User: How does this 89-residue minibinder sit on its target, the ribosomal subunit interface protein from Vibrio?

Target: MNINFNTQSIVLSESMRSHCVTKADHLFALHPQATEIFVSIIHHRSYGQYDVELKVHAEHQWCFVKHSGDEFYHVAAEAFSAMTQKLRKQKTKAKKELRDHSLEVEHDE

Starting design: NEEDEEEEEEIEKELKELRKKIEKAKTEEELDKYEDEVDELFKKVDEIFAKIGMRNPNISPEALARIKKLYDMAVAAMLLIDRLEDELQ

Predicted complex (target, then binder):
């Protein structure tokens, strides 16, 4: 379980870093197949915007989300929520496809 | 603050009650419904956590511990749902 930070035009405070680490730990707990997360944070000072980009490697795939807004903590919460939902949807879809595939595969013998 | 702590206590109560319902679930439809309910509680904890972070550039250890407890309860509920769904296969 590896958490990697990449920042542009911002130095993360202890509070900002702790927030992201806490959210990443919960994501890994929910999705133990996830092996690595990249947390990219950009602060656009000229128009007061934060971009939080998450890239997660899980089950041999990369998942990507990016959220933007004017307040860091809400942007980060939205990005992590979106990634969690994306990974959950992939899990639910995989379970449904596995069930349907089992019904169809019986014809190949 | 006292208002946040009241919200945290209510969420904790809801998580405990929801855990009991999850333990009794017999169908995937019930588990899917409870998964949505746990997700809504995750979002409520996210809102409280964001408010605390915005107010305090250094989050107090006590506030962080209370928030982590709520997240841990929600994660445990989701993991139980996942295990029960696998057992119904």
């Amino acid at each position: 379980m590896n958490i990697n930070f990449n920042t542009q035009s911002i130095v993360l405070s202890e509070s900002m870093r702790s927030h992201c680490v806490t959210k990443a730990d919960h994501l890994f707990a929910l999705h133990p197949q996830a092996t690595e997360i990249f947390v990219s944070i950009i602060h656009h000072r000229s128009y007061g915007q934060y971009d939080v980009e998450l890239k997660v490697h899980a089950e041999h795939q990369w998942c990507f989300v990016k959220h933007s807004g004017d307040e860091f903590y809400h942007v980060a919460a939205e990005a992590f929520s979106a990634m969690t939902q994306k990974l959950r949807k992939q899990k639910t879809k995989a379970k449904k496809e596995l069930r349907d595939h089992s019904l169809e595969v019986e014809h190949d013998e | 603050n006292e208002e946040d702590e009241e919200e945290e206590e209510e969420i904790e109560k809801e998580l405990k009650e929801l855990r009991k319902k999850i333990e009794k679930a017999k169908t995937e439809e019930e588990l899917d419904k409870y998964e949505d309910e746990v997700d809504e509680l995750f979002k409520k904890v996210d809102e409280i956590f964001a408010k605390i972070g915005m107010r305090n550039p250094n989050i107090s250890p006590e506030a962080l511990a209370r928030i982590k407890k709520l997240y841990d309860m929600a994660v445990a509920a989701m993991l139980l749902i996942d295990r029960l769904e696998d057992e119904l296969q």

Reply: Its second and third helices lie against the target's helices. Binder F49, Y71, V75 and M78 cover target H19, T22, H26 and L30, while A50 and M54 meet target Y73. Acidic side chains pair with target K23, R88, K91, K95 and R99. All structures and binding effects here are computed, not measured.

User: Binder D46 forms a salt bridge with target K23, I59 grazes target S15, and Y71 hydrogen-bonds to K23 and rests on target H26. What do D46N, I59L and Y71F do together?

Reply: Predicted binding is far weaker, and no reliable pose emerges. Removing both a charge and a hydroxyl beside K23 may be responsible, but the replacements cannot be separated.

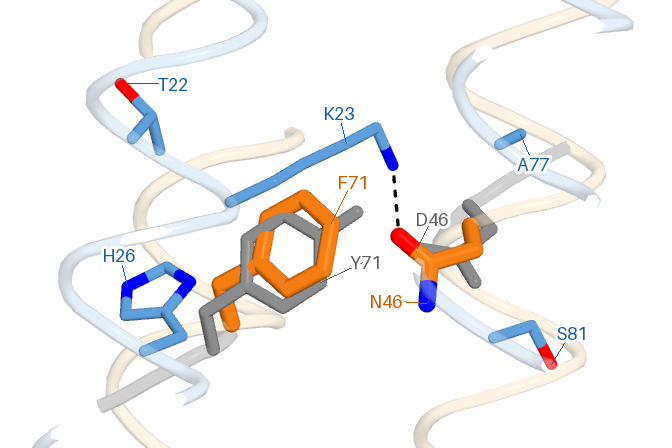
Y71F and D46N near target K23 and H26, with old side chains gray, new ones orange and target residues blue. Dashes in these pictures mark polar contacts in a single prediction; the discussion ignores those that don't recur across predictions.

User: What about D46I alone, at that same bridge to K23?

Reply: This mutant also badly underperforms the starting design in silico, with no dependable pose. Isoleucine cannot pair with lysine, which suggests that the aspartate anchors the interface.

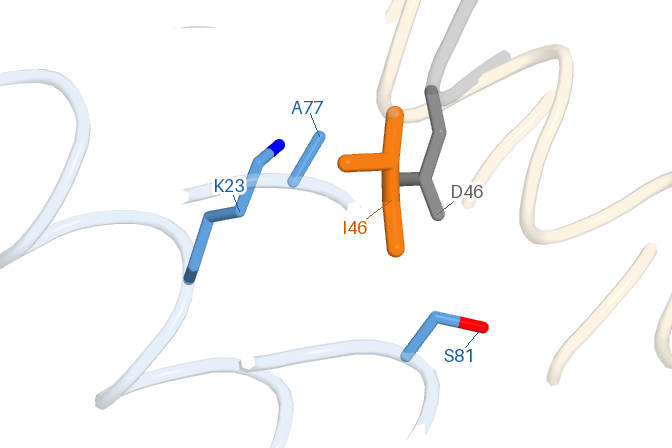
D46I beside target K23, A77 and S81.

User: Binder F49 lies against target H19 and T22. How does F49H fare?

Reply: It brings a large predicted loss. Histidine touches the same residues, though binder K68 leaves T22. This patch probably prefers the larger, more hydrophobic phenyl ring.

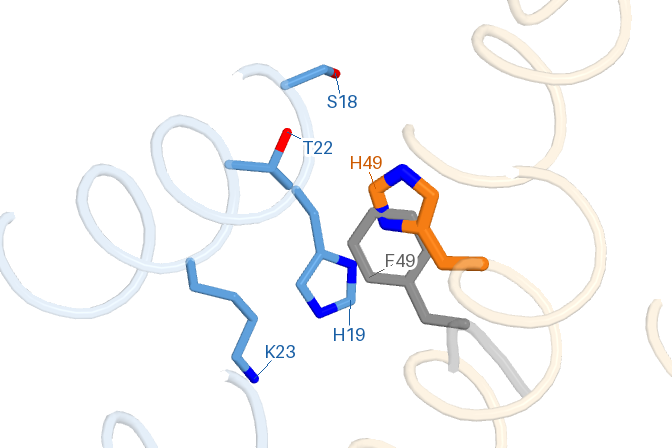
F49H beside target H19 and T22.

User: And D32E, at a second-helix position with no lasting target contact?

Reply: It outperforms the starting design in silico and becomes the incumbent, the base for further replacements. E32 makes no lasting contact either. Binder D46 now also rests on target A77, so the benefit may be indirect.

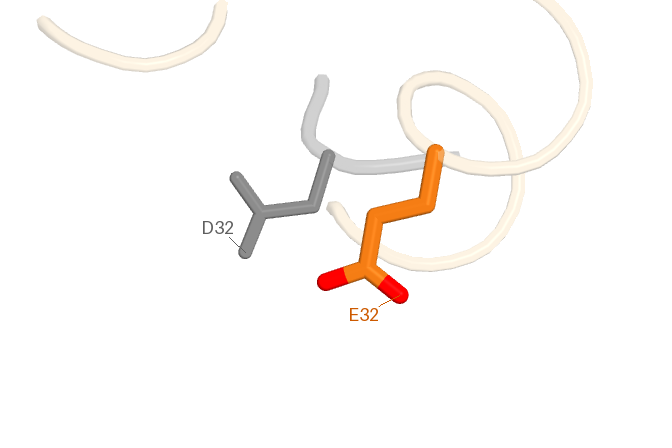
D32E, with no target residue close enough to draw.

User: Loop residue I59 now nestles against target S15 with a backbone hydrogen bond, and L64 skims target T22. What of I59S with L64Y?

Reply: Predicted binding is about level, so the incumbent stays. Neither new residue holds the target, and other loop bonds to S15 disappear. Gains elsewhere, including a bridge from binder E28 to target R99, may compensate.

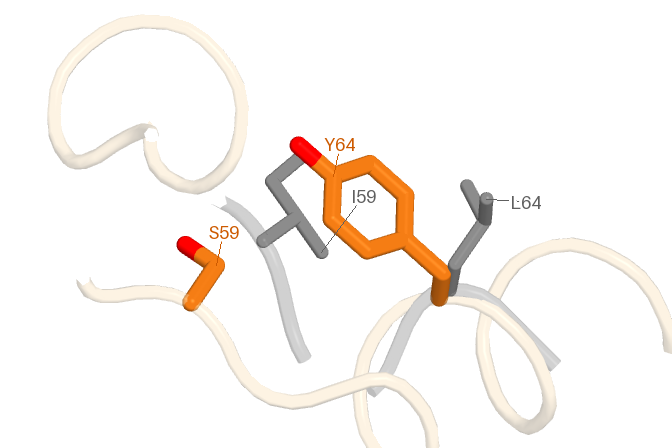
I59S and L64Y, with the old binder laid onto the new pose.

User: Binder D39 pairs with target R88. Does D39E matter?

Reply: The modelled interaction hardly changes, and D39 stays. Glutamate keeps the salt bridge, so the flexible arginine apparently accepts either length of acid.

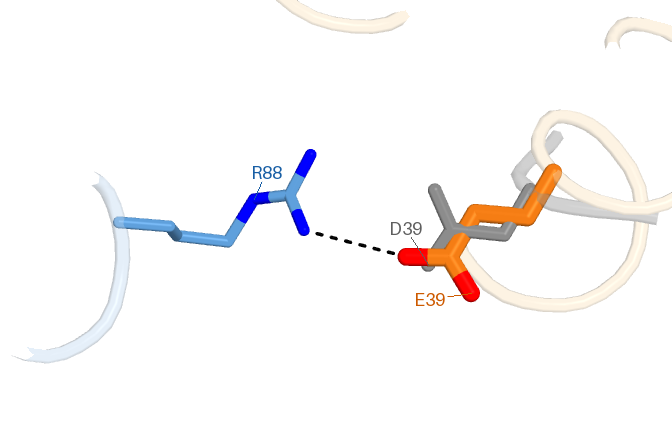
D39E beside target R88.

User: Binder Y71 lies across target T22, K23 and H26, D86 pairs with target K95, and terminal Q89 brushes target R99. What follows from Y71F, D86A and Q89E?

Reply: The modelled interaction gets weaker. F71 keeps T22 and H26 but loses K23, A86 gives up the bridge, and E89 only grazes K95 and R99. Either the missing hydroxyl or the lost charge pair could account for it.

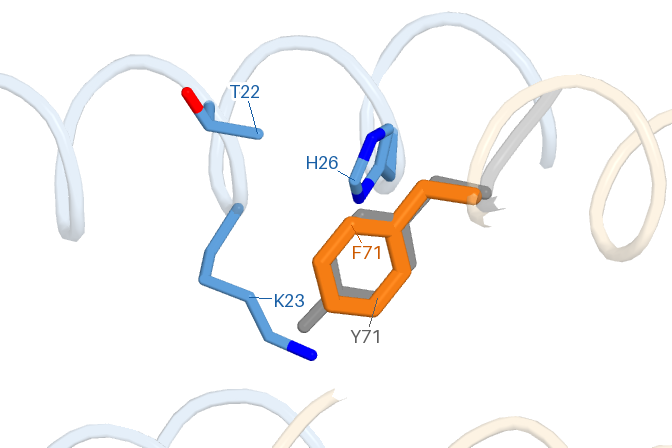
Y71F beside target T22, K23 and H26.

User: Consider F42A, N58M and D82N. Binder F42 lightly touches target L30, N58 has a backbone hydrogen bond to target S15, and D82 bridges to target K91.

Reply: The predicted loss is large. A42 and M58 make no stable contact, N82 merely brushes L30 and K91, and further backbone bonds to target S15 and Y73 vanish. The damage may be spread over several sites.

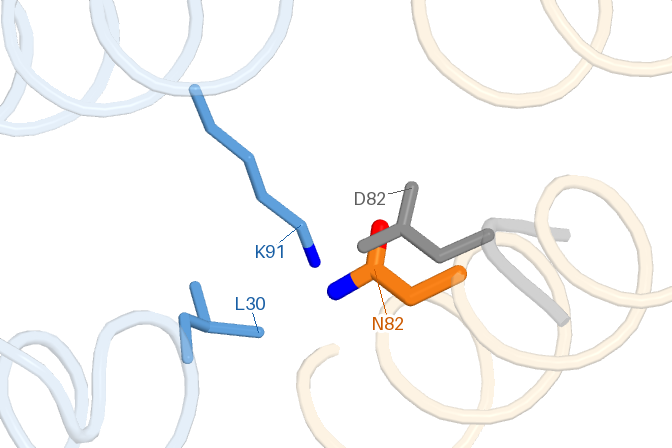
D82N beside target L30 and K91.

User: Binder L41 has no regular target partner, while loop residue N56 makes a backbone hydrogen bond to target S15. How about L41K with N56D?

Reply: Predicted binding is stronger, and both join D32E in the incumbent. K41 stays off the target and D56 keeps the same bond, so the contacts leave the gain unexplained.

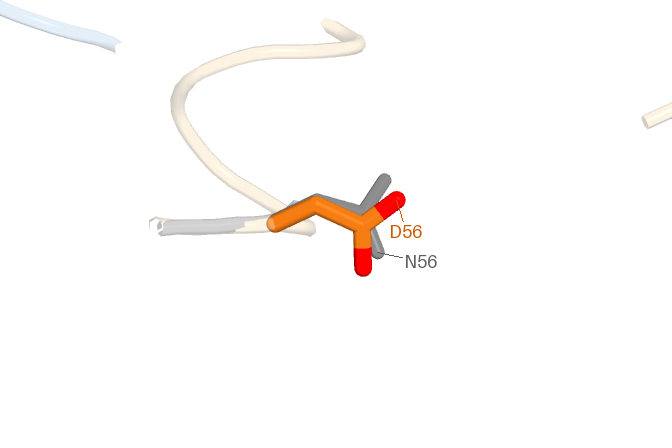
N56D in the binder's loop.

User: Binder E47 has no persistent contact, A50 sits on target Y73, and K68 skims target T22. What do E47S, A50M and K68L give?

Reply: The mutant underperforms the incumbent in silico by a wide margin. Yet M50 reaches target H74 as well as Y73, and L68 settles on T22, while S47 remains unengaged. Methionine may be too bulky here, or the lost charges may matter, but the contacts do not say.

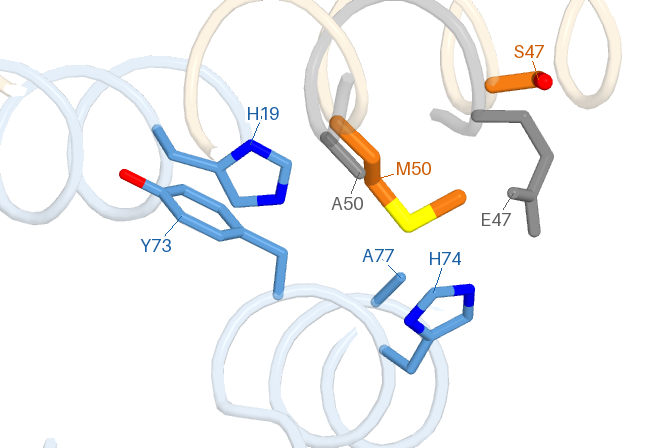
A50M and E47S near target Y73, H74 and A77.

User: What if D86, the partner of target K95, undergoes just D86N?

Reply: Predicted binding is essentially unchanged, and D86 remains. A hydrogen bond to K95 replaces the salt bridge, suggesting that a neutral polar partner suffices at this edge.

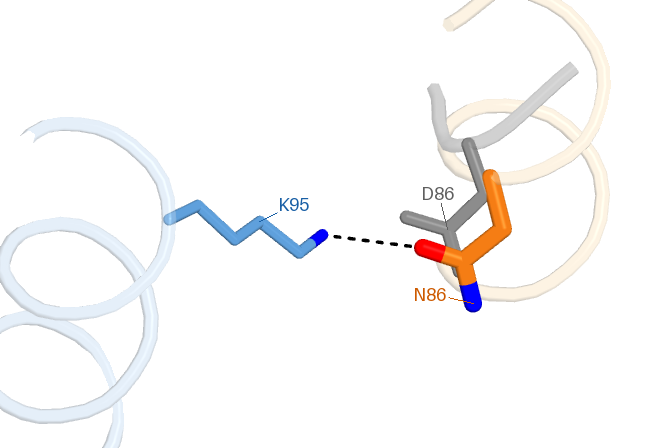
D86N beside target K95.

User: Binder D39 bridges to target R88, N58 now grazes target E14 and S15, and M78 covers target L30. How do D39A, N58E and M78Y do?

Reply: The modelled interaction gets much weaker. Y78 still covers L30 and E58 lies against target E14, but the bridge from position 39 is gone, as are backbone bonds from binder P57 and I59. Losing the bridge and putting two acids together are both plausible causes.

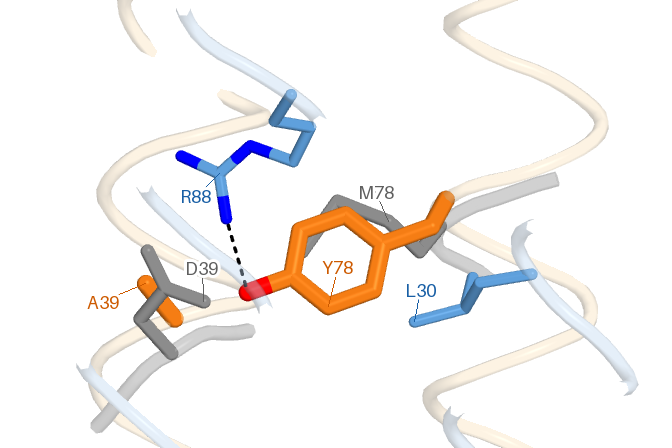
M78Y and D39A with target L30 and R88.

User: What about V45I in the second helix, with D72G and E85K in the third? None of those residues consistently touches the target in the incumbent.

Reply: They yield a predicted gain, and all three enter the incumbent. The new residues also lack lasting contacts. Elsewhere, binder D39 gains a hydrogen bond to target Q85 and F49 reaches target Y73, while G53 loses its backbone bond to Y73. The helices may settle differently, though no single replacement can take the credit.

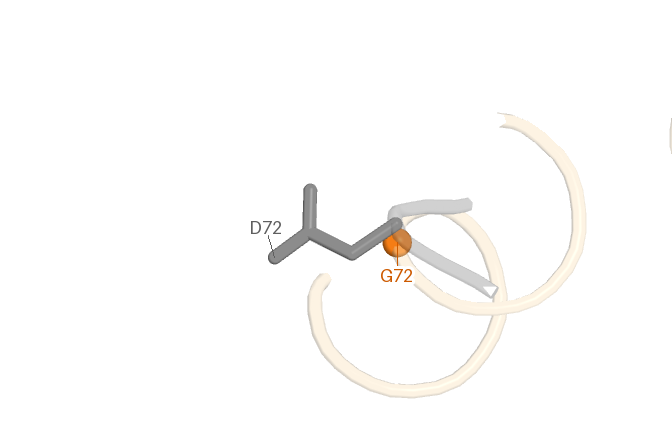
D72G, with no target residue close enough to draw.

User: Binder D56 has its backbone bond to target S15, and Y71 spans target T22, K23 and H26. What happens with D56H and Y71M?

Reply: Predicted binding is weaker. H56 keeps the bond, but M71 only brushes K23, and binder F49 trades target S18 and Y73 for T22. Loss of the broad aromatic ring at 71 seems the likelier cause, although it is not isolated.

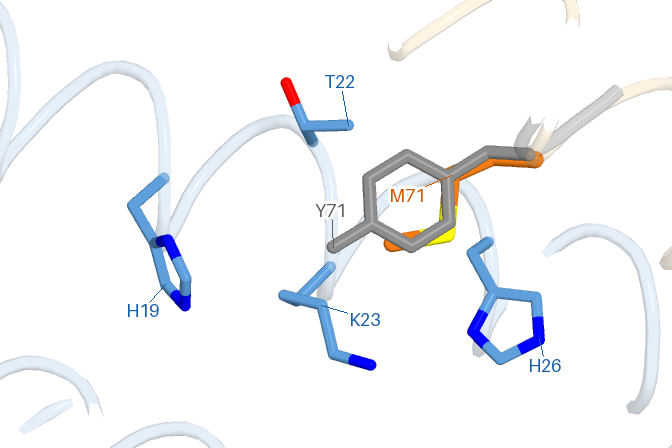
Y71M beside target T22, K23 and H26.

User: Binder L64 now rests on target S18. And L64F?

Reply: It ties with the incumbent in silico, so L64 stays. Phenylalanine also rests on S18, while binder N58 gains a backbone bond to target S15 and V75 leaves target L30. The extra bulk appears to be merely tolerated.

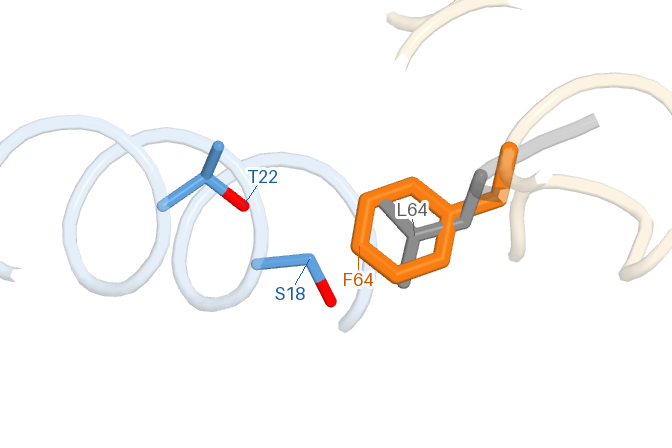
L64F beside target S18 and T22.

User: Binder D46 engages target K23 and A77, and M54 lies on target E71 and Y73. What comes of D46Y with M54W?

Reply: A large predicted loss results, with no trustworthy pose. That fits the other mutants lacking D46, though the bulky tryptophan may contribute.

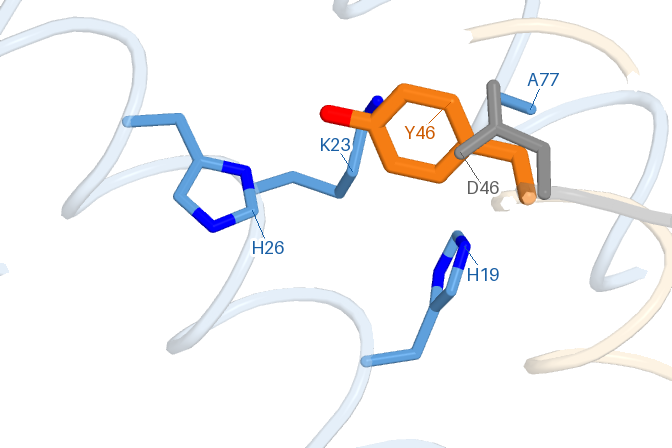
D46Y near target K23 and A77, with the mutant laid onto the earlier design's pose.

User: Binder R19, in the first helix, has no stable target contact. What does R19K do?

Reply: The modelled interaction stays about the same, and the incumbent stands. Lysine keeps the charge and likewise stays off the target, which probably explains the indifference.

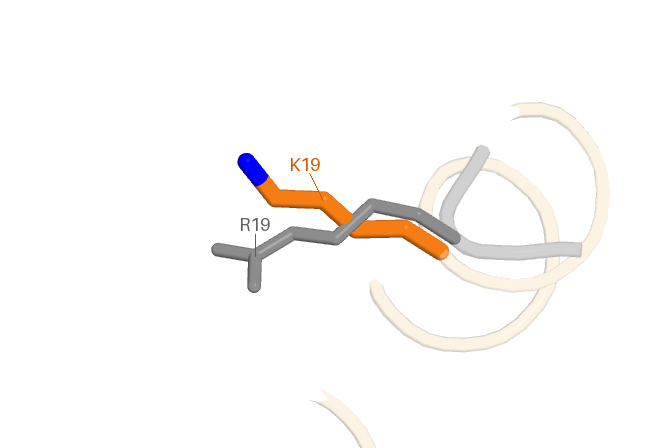
R19K, with no target residue close enough to draw.

User: Which design comes out best overall?

Reply: The one carrying D32E, L41K, V45I, N56D, D72G and E85K. Its predicted binding is far stronger than the starting design's, with a confidently modelled interface, although among those residues only D56 keeps a steady target contact.

Its sequence: NEEDEEEEEEIEKELKELRKKIEKAKTEEELEKYEDEVDEKFKKIDEIFAKIGMRDPNISPEALARIKKLYGMAVAAMLLIDRLKDELQ

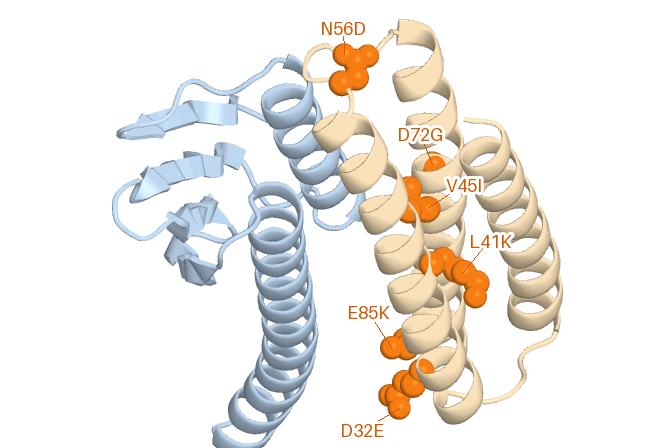
The final complex, with the target pale blue, the binder pale orange and side chains that differ from the start as orange spheres.

User: So what does this target want from a binder?

Reply: The predictions favor a hydrophobic and aromatic face, with acids placed opposite the target's basic residues. Single replacements give the clearest evidence for aspartate at binder position 46, facing target K23, and phenylalanine at 49, against target S18, H19 and Y73.

Combined replacements suggest, less firmly, keeping tyrosine at 71 across target T22, K23 and H26, a small residue at 50, and acids at 39 and 82 for target R88 and K91. Either acid serves at 39, and asparagine suffices at 86 opposite target K95. The best model also covers target L30 with binder V75, M78 and L79, and holds target S15 through backbone bonds from loop residues 56, 57 and 59.

Positions outside the interface are worth varying, since every predicted gain includes one. The predictions argue against removing the charge at 46, making the ring at 49 polar, or assuming that a larger side chain helps just because it touches more of the target.